# Mutating an antibody Fv against a carboxymuconolactone decarboxylase-like protein

The target was a carboxymuconolactone decarboxylase-like domain-containing protein from the Terrabacteria group. The site of interest spanned parts of several helices and their adjoining loops.

Target sequence: MTDRTPADAIRDRYRTTLGTVPQGVEDRLQLAGHLGRLPTEEALAALRHIVLTDNPLGPRIQQLVHFGQLLALNHPTPARIHARGALHTGATFTDLIGVTETALITAGVPAYALGTEIVAELVAAERT

Starting heavy-chain and light-chain variable domains: VH: QITLKESGPTLVKPTQTLTLTCTVSGFSYTYPFDHWIRQPPGKALEWLGVIFSIGTTEYNAAFMSRLTITKDNSKNQVVLTMNNMDPVDTATYYCARGTIFIPYLLYWGQGTLVTVSS VL: DIQMTQSPSSLSASVGDRVTITCKASQDINNRLAWYQQKPGKAPKLLIYDATTRNTGVPDRFSGSGYGTDFTFTISSLQPEDIATYFCQQAYDYVWTFGQGTKLEIK

Computed backbone of the complex, before any changes:
Amino acid sequence: MTDRTPADAIRDRYRTTLGTVPQGVEDRLQLAGHLGRLPTEEALAALRHIVLTDNPLGPRIQQLVHFGQLLALNHPTPARIHARGALHTGATFTDLIGVTETALITAGVPAYALGTEIVAELVAAERT
Amino acid sequence: QITLKESGPTLVKPTQTLTLTCTVSGFSYTYPFDHWIRQPPGKALEWLGVIFSIGTTEYNAAFMSRLTITKDNSKNQVVLTMNNMDPVDTATYYCARGTIFIPYLLYWGQGTLVTVSS
Amino acid sequence: DIQMTQSPSSLSASVGDRVTITCKASQDINNRLAWYQQKPGKAPKLLIYDATTRNTGVPDRFSGSGYGTDFTFTISSLQPEDIATYFCQQAYDYVWTFGQGTKLEIK
């Protein structure tokens, strides 16, 4: 009858904050559902919801901070996700470049190179 | 080419709710900034609000108590709802779009005059 | 809230004149300022953004300058088709505030 599952509620929260469900998240949810481990994913999604939607910085600034942290940590896949999340909440390419330049000071050329690569990808994708 | 077009009633009675629809056609943007602006006859432009791609909004504080902007991405439409209209709300209403490249009012609709009178 | 003050409110000039319009922000807005042209009966048109950058197709006689709080829009040699009202607008704080406008007429 109803086909809404706890995992569907989690997917909705990722769509709300990121505009999509990342493939890594989808893979993780399917595994958790199969193995009876969705309670962990539910708790994580609830925490992410509070942090990403009730954050006193607001969603745009929060996503920009998150993007900069992931550049500095050299995590390319999540960095791309949060760069797009920032754009979905009203950030601009100029904002992303500002974060990328700040990461140069914090974490050097590798973080900067990753950030410029990500912004270039997003520019190219928007032109299609 | 991108085109924005406002549609809806041109005459509204005081206290009624105005609903205007902006239909966007042509080139598609993933991260549009979609705005509503109005201009009373012979007066300055007044920015009303903006809606972003995921549906979050920012409003002019002077109007936020009676203003709602929503969007329907499946129809490429951005909708303005303004409650409790008054004759001072008589204006030409425009929709406009900014982009993440140029986050200003880059593309404009032609505008629609809304008259509020008994 | 950021307030944008334009001056003059109206201006009359001859073809060929250099025209200057100013816009002052109530606080520092970096370069987040645009200039629009609105001809009678038409929608506004974006001329200049980020204080100094001309939009595609905008003639070279239109230029902008400034940073921080004080901004200037210039028409180097006024043409008959430049009869319009000109607006500045800030985009610094996610409240896209317009100036009051400057009505430009040809003598």

Every structure and binding outcome described here was computed, not measured. Residues were numbered sequentially along each chain rather than by an antibody convention. Each candidate was built from the current lead, initially the starting design, and compared with it.

## Heavy-chain Y29G and F52R

Carrying Y29G and F52R, the binder was predicted to bind the target less readily. The mutations removed aromatic rings from the binding loops CDR-H1 and CDR-H2, leaving a flexible glycine and a charged arginine. Neither design could be placed reliably on the target, so no contacts explained the decline.

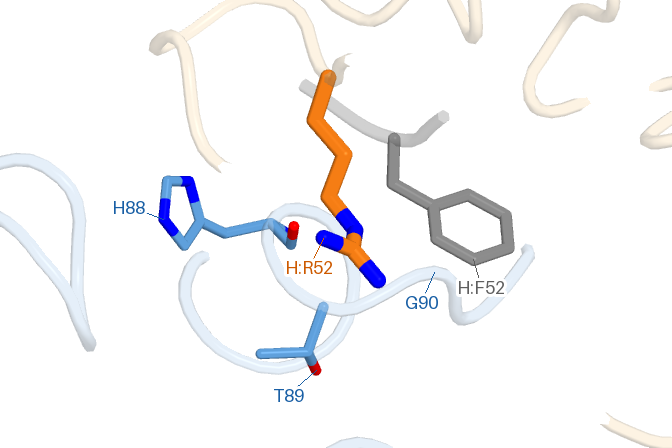
Heavy-chain F52R is shown near target H88, T89 and G90, with the old side chain gray, the new one orange and target residues blue. The close-ups each come from a single predicted structure, whose polar contacts are dashed; the text goes by what most predictions agree on, which may be fewer bonds.

## Heavy-chain Y31N and F101M

With Y31N and F101M, the binder was expected to bind less tightly. A small amide replaced a ring in CDR-H1, and flexible methionine replaced another in CDR-H3. The binding geometry remained uncertain, leaving the cause open, and the starting design was kept.

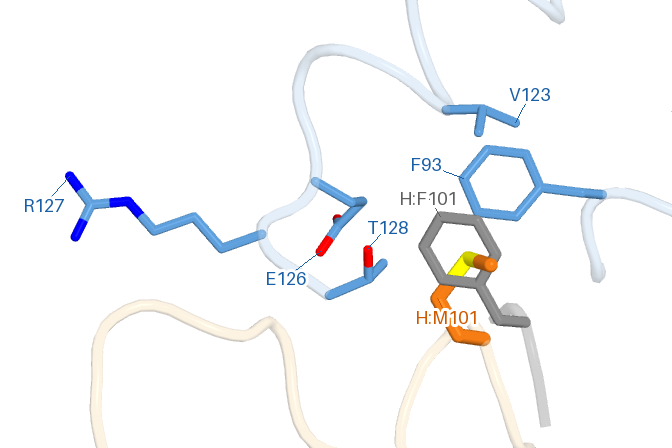
Heavy-chain F101M is shown with target F93, V123 and E126 to T128.

## Heavy-chain F33K and I100A

Against the target, the F33K/I100A candidate was predicted to perform far better, and it became the current lead. A well-defined complex now emerged. Heavy-chain K33 lay against target G90 and hydrogen-bonded to the backbone of G90 and A91. Heavy-chain A100 rested on target F93, and their backbones formed a hydrogen bond.

A side chain smaller than isoleucine may have let CDR-H3 approach closely enough for that bond, although the gain could not be assigned to either mutation alone.

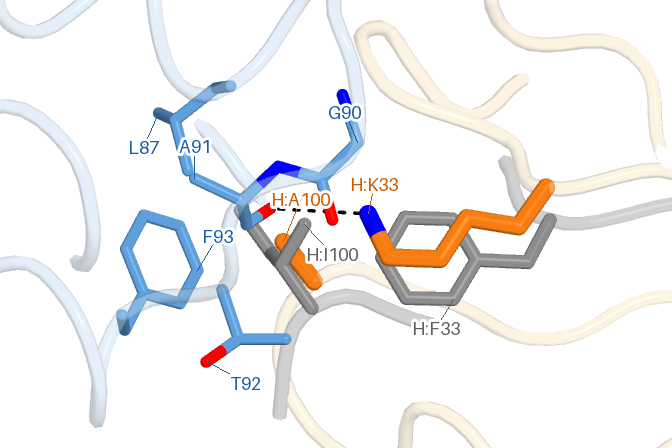
Heavy-chain I100A and F33K are shown with target L87 and G90 to F93.

## Heavy-chain F27Q and Y31E

Given F27Q and Y31E, the binder was predicted to engage the target less readily. Heavy-chain Q27 kept phenylalanine's contact with target R127 and added a hydrogen bond. Heavy-chain Y31 had covered target R84, L87 and H88, whereas glutamate lost R84 and hydrogen-bonded to H88.

CDR-H1 gained backbone bonds to target E126 and T128, but heavy-chain S53 lost its bond to the H88 backbone. The new polar contacts apparently did not repay the losses.

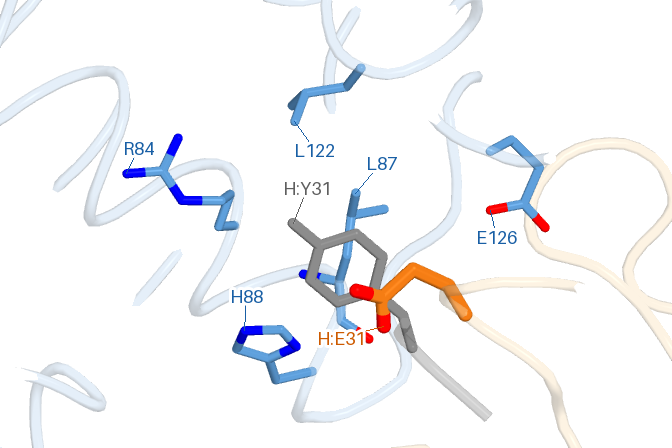
Heavy-chain Y31E is shown with target R84, L87 and H88.

## Heavy-chain F27T and Y31V

With F27T and Y31V, the binder was expected to bind far less tightly. Short, branched side chains replaced the rings that had met target R127 and the R84, L87 and H88 patch. They may have lacked the necessary reach, but the modelled complex was too uncertain to show this.

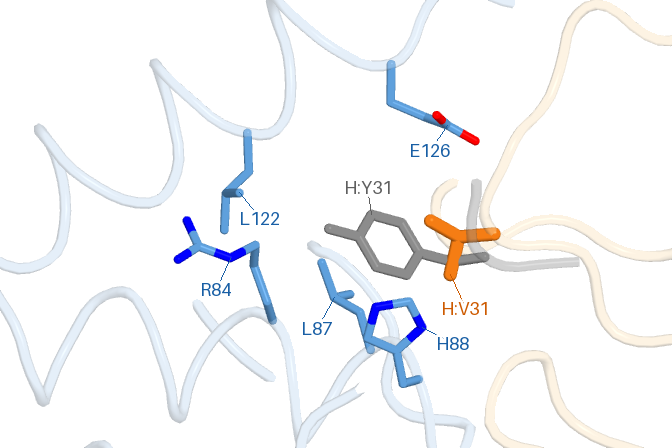
Heavy-chain Y31V is laid onto the earlier design's pose, beside target R84, L87 and H88.

## Heavy-chain Y31H and F52N

The Y31H/F52N candidate performed far worse than the current lead in the predictions, with no dependable placement on the target. Heavy-chain F52 had rested on target T89 and G90, just beyond the patch under heavy-chain Y31. Smaller, more polar residues probably covered this stretch less well.

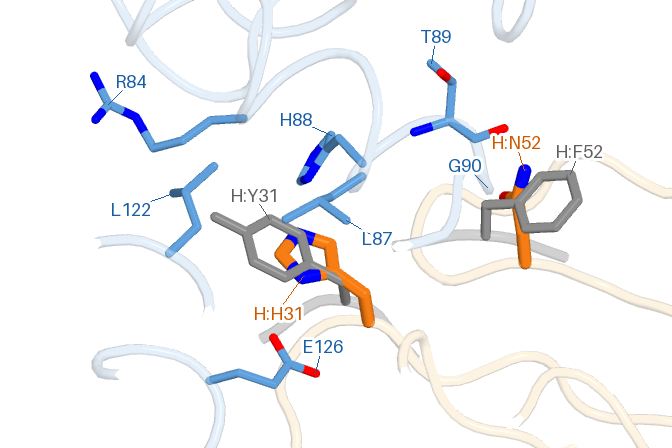
Heavy-chain Y31H and F52N are shown with target R84 and L87 to G90.

## Heavy-chain F52L and S53A

Bearing F52L and S53A, the binder was predicted to bind less readily. Leucine still reached target T89 but no longer G90. Heavy-chain S53 had hydrogen-bonded to both the backbone and side chain of target H88, whereas alanine, lacking a hydroxyl, only grazed it. Heavy-chain K33 also lost its bond to target A91. Even these mild mutations seemed to loosen the fit.

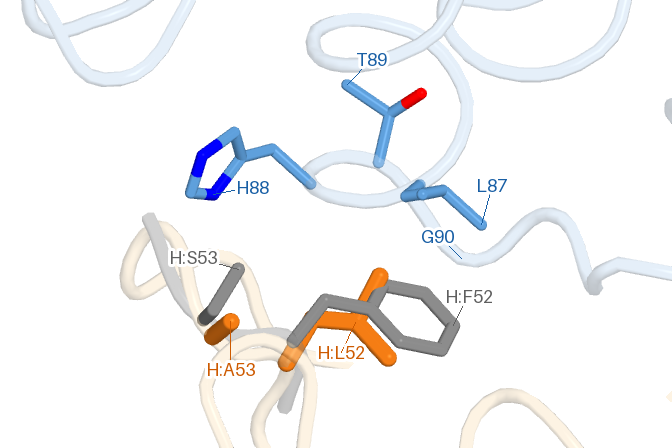
Heavy-chain F52L and S53A are shown with target L87 to G90.

## Heavy-chain K33F and F101R

With K33F and F101R, the binder was expected to bind more tightly, and both mutations were carried forward. The restored heavy-chain F33 traded lysine's hydrogen bonds for packing across target G90 and T92. Heavy-chain F101 had contacted target F93, V123, E126 and T128. Arginine kept F93 and formed a salt bridge with E126, plausibly because its hydrocarbon stem and positive tip suited this mixed surface.

Heavy-chain S28 also gained a backbone bond to target T128. Lysine at heavy-chain position 33 was evidently dispensable in this setting.

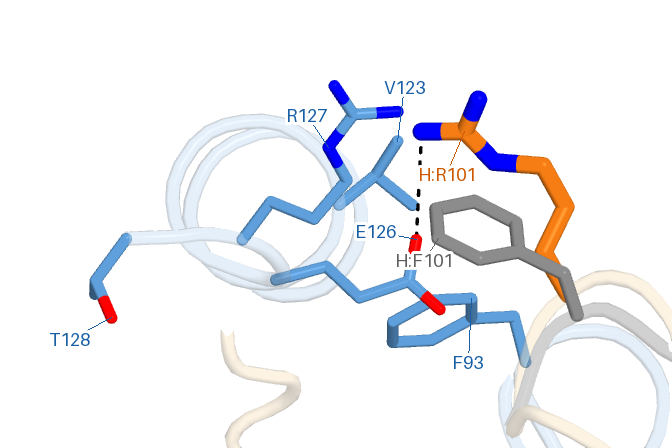
Heavy-chain F101R is shown with target F93, V123 and E126 to T128.

## Heavy-chain F33L and S53N

Against the target, the F33L/S53N candidate was computed to perform far worse than the current lead. Leucine lost target T92 and only brushed G90. Asparagine kept a hydrogen bond to target H88 but not serine's bond to its backbone.

The salt bridge from heavy-chain R101 to target E126 also vanished. New contacts from light-chain R32 and Y94 to target T94 and D95, respectively, suggested a shifted interface but did not compensate.

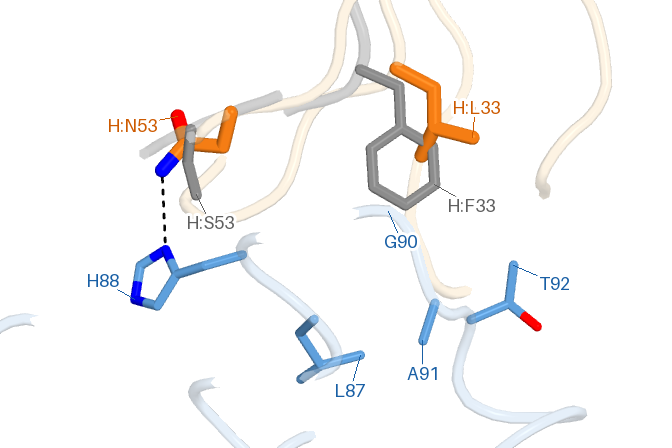
Heavy-chain S53N and F33L are shown with target H88, G90 and T92.

## Heavy-chain A100L and R101D

Carrying A100L and R101D, the binder was predicted to bind far less readily, and its position on the target became uncertain. Leucine may have crowded the spot where alanine met target F93. Aspartate would have put a negative charge near target E126, arginine's former partner. Either effect, or both, could have been responsible.

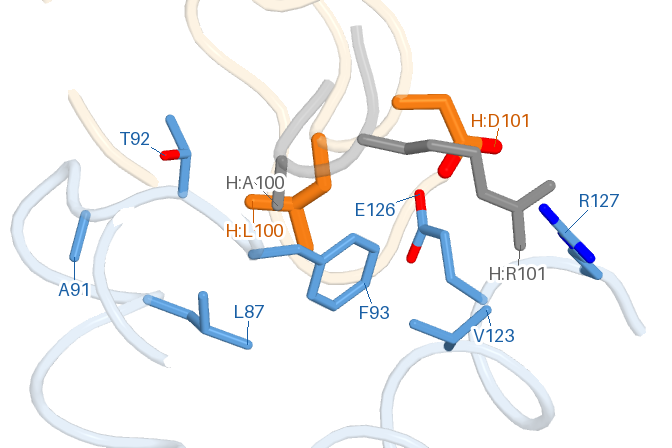
Heavy-chain A100L and R101D are shown with target T92, F93 and E126.

## Heavy-chain Y31K and T99Y

With Y31K and T99Y, expected binding was much weaker, and no trustworthy complex emerged. Flexible, charged lysine replaced the ring lying on target L87 and H88. Heavy-chain T99 had only skimmed target E126, and tyrosine may have been too bulky there, though the two effects could not be separated.

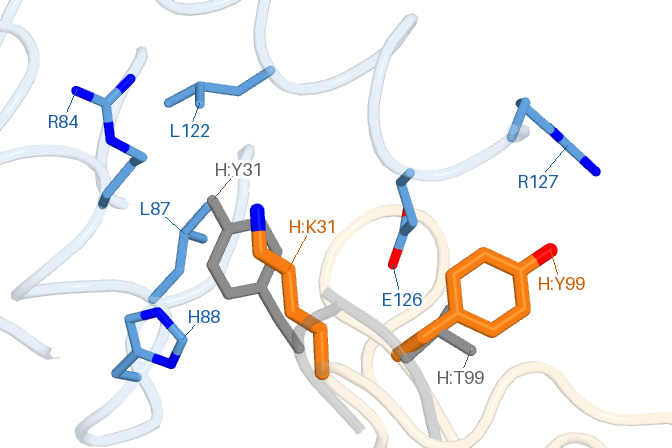
Heavy-chain Y31K and T99Y are shown with target R84, L87, H88 and E126.

## Heavy-chain T30H and A100P

The T30H/A100P candidate was predicted to perform better than the current lead and replaced it. Histidine gave up threonine's side-chain bonds to the backbone of target A125 and E126. It kept the backbone-to-backbone bond with E126 and lay against E126 and T128.

Proline preserved alanine's contacts with target F93 and extended the packing to L87 and T92. Its compact ring may have filled that space while stiffening CDR-H3.

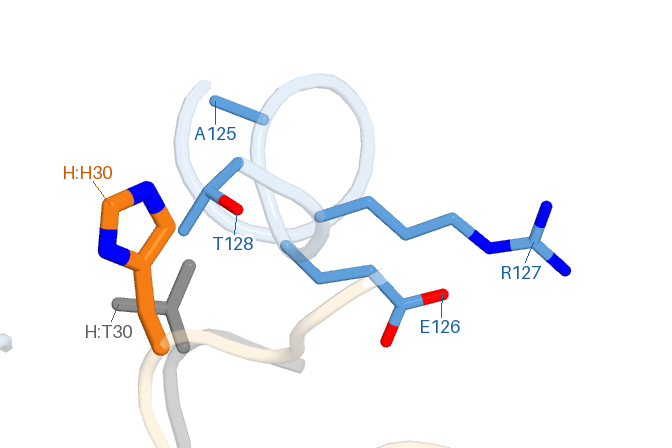
Heavy-chain T30H is shown with target A125 to T128.

## Heavy-chain S28E and Y31V

Given S28E and Y31V, the binder was predicted to engage the target less readily. Heavy-chain S28 had held target T128 through packing and a backbone bond, whereas glutamate merely grazed R127. Valine retained target L87 and H88 but fell short of R84. Heavy-chain H30 also lost its bond to target E126, suggesting that CDR-H1 had loosened from the target's C-terminal end.

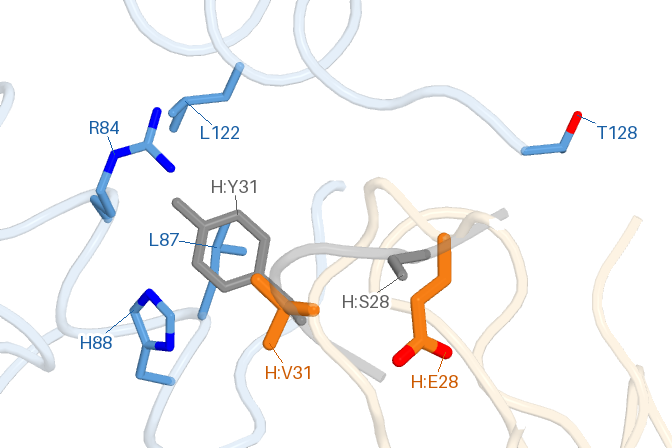
Heavy-chain Y31V and S28E are shown with target R84, L87, H88 and T128.

## Heavy-chain Y29F and P100A

With Y29F and P100A, the binder was expected to bind less tightly. Phenylalanine met target E126 and R127 as tyrosine had. Alanine kept target F93 but surrendered L87 and T92, and heavy-chain Y31 lost target R84. These changes pointed toward a benefit from proline, without excluding a role for the lost tyrosine hydroxyl.

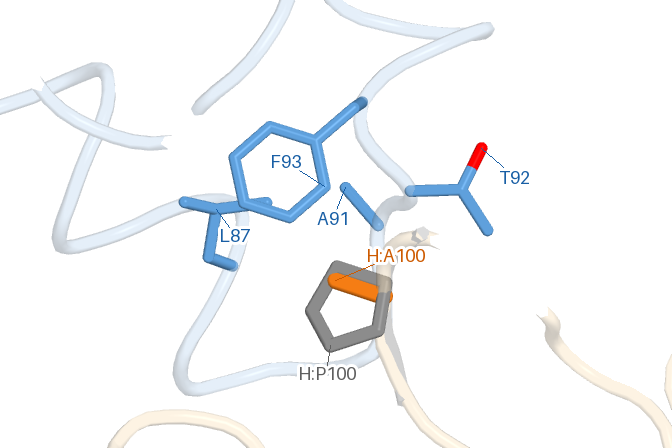
Heavy-chain P100A is shown with target L87 and A91 to F93.

## Heavy-chain Y31I and F33Y

Against the target, the Y31I/F33Y candidate was modelled as far worse than the current lead. Isoleucine lost target R84, though its backbone bonded to E126. Heavy-chain Y33 hydrogen-bonded to the backbone of target L87 and A91 but left T92. Meanwhile, heavy-chain F27 lost target R127 and heavy-chain S28 lost T128. The new bonds may have come at the cost of displacing CDR-H1.

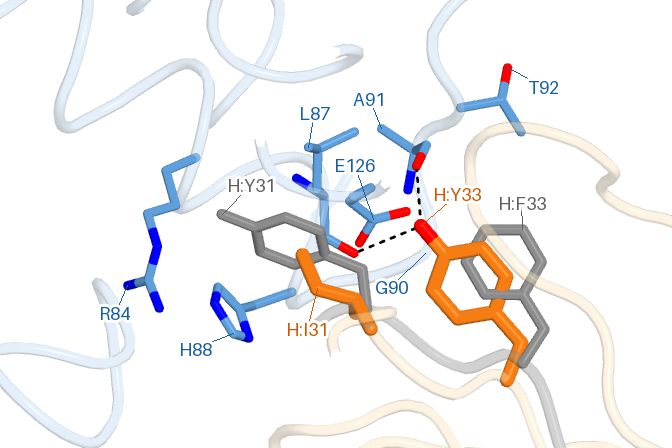
Heavy-chain Y31I and F33Y are shown with target R84, L87, G90 to T92 and E126.

## Heavy-chain S28Y and I54Y

Bearing S28Y and I54Y, the binder was predicted to bind about as before, so the current lead was retained. Heavy-chain Y28 kept the backbone bond to target T128 but lost the packing there. Heavy-chain Y54 kept its backbone bond and packing with target H88, while exchanging T16 and T17 for T89. The surviving backbone bonds may explain why the larger side chains were tolerated.

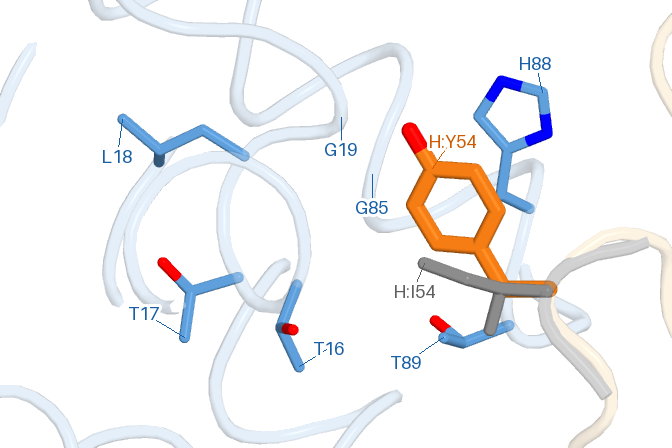
Heavy-chain I54Y is shown with target T16, T17, H88 and T89.

## The overall best design and what the predictions favored

The T30H/A100P candidate ranked highest, with far better predicted binding than the starting design. It differed from the start by heavy-chain T30H, I100P and F101R.

Final sequences: VH: QITLKESGPTLVKPTQTLTLTCTVSGFSYHYPFDHWIRQPPGKALEWLGVIFSIGTTEYNAAFMSRLTITKDNSKNQVVLTMNNMDPVDTATYYCARGTPRIPYLLYWGQGTLVTVSS VL: DIQMTQSPSSLSASVGDRVTITCKASQDINNRLAWYQQKPGKAPKLLIYDATTRNTGVPDRFSGSGYGTDFTFTISSLQPEDIATYFCQQAYDYVWTFGQGTKLEIK

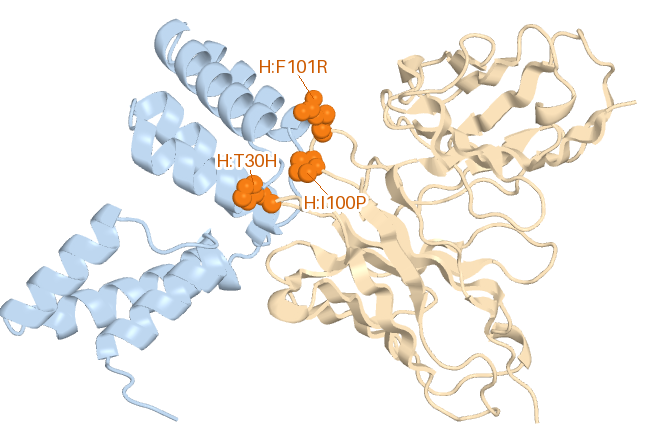
The whole final complex is shown with the target pale blue, the binder pale orange and side chains that differ from the start as orange spheres.

The heavy chain carried most of this confidently modelled interface, assisted by light-chain Y94 at target R60, G90 and D95. Because mutations came in pairs, the preferences of single positions remained inferences.

In CDR-H3, the predictions favored a compact residue at heavy-chain position 100, preferably proline, against target L87, T92 and F93. Beside it they favored arginine at 101, able to meet both target F93 and the acidic E126. Larger aliphatic residues at 100 and a negative charge at 101 belonged to much poorer designs.

Along target R84 to T92, they favored aromatic heavy-chain Y31, F33 and F52, with the small hydroxyl of S53 bonding to target H88. Every candidate that replaced Y31, F52 or S53 ranked lower. Position 33 also accommodated lysine, whereas candidates with leucine or tyrosine there fell sharply.

At target E126 to T128, they favored packing from heavy-chain F27, Y29 and H30, with backbone bonds from positions 28 and 30. Heavy-chain positions 28 and 54 tolerated tyrosine. Overall, the predictions favored close backbone pairing surrounded by aromatic packing, and disfavored extra hydrogen bonds that came with losses across the rest of the interface.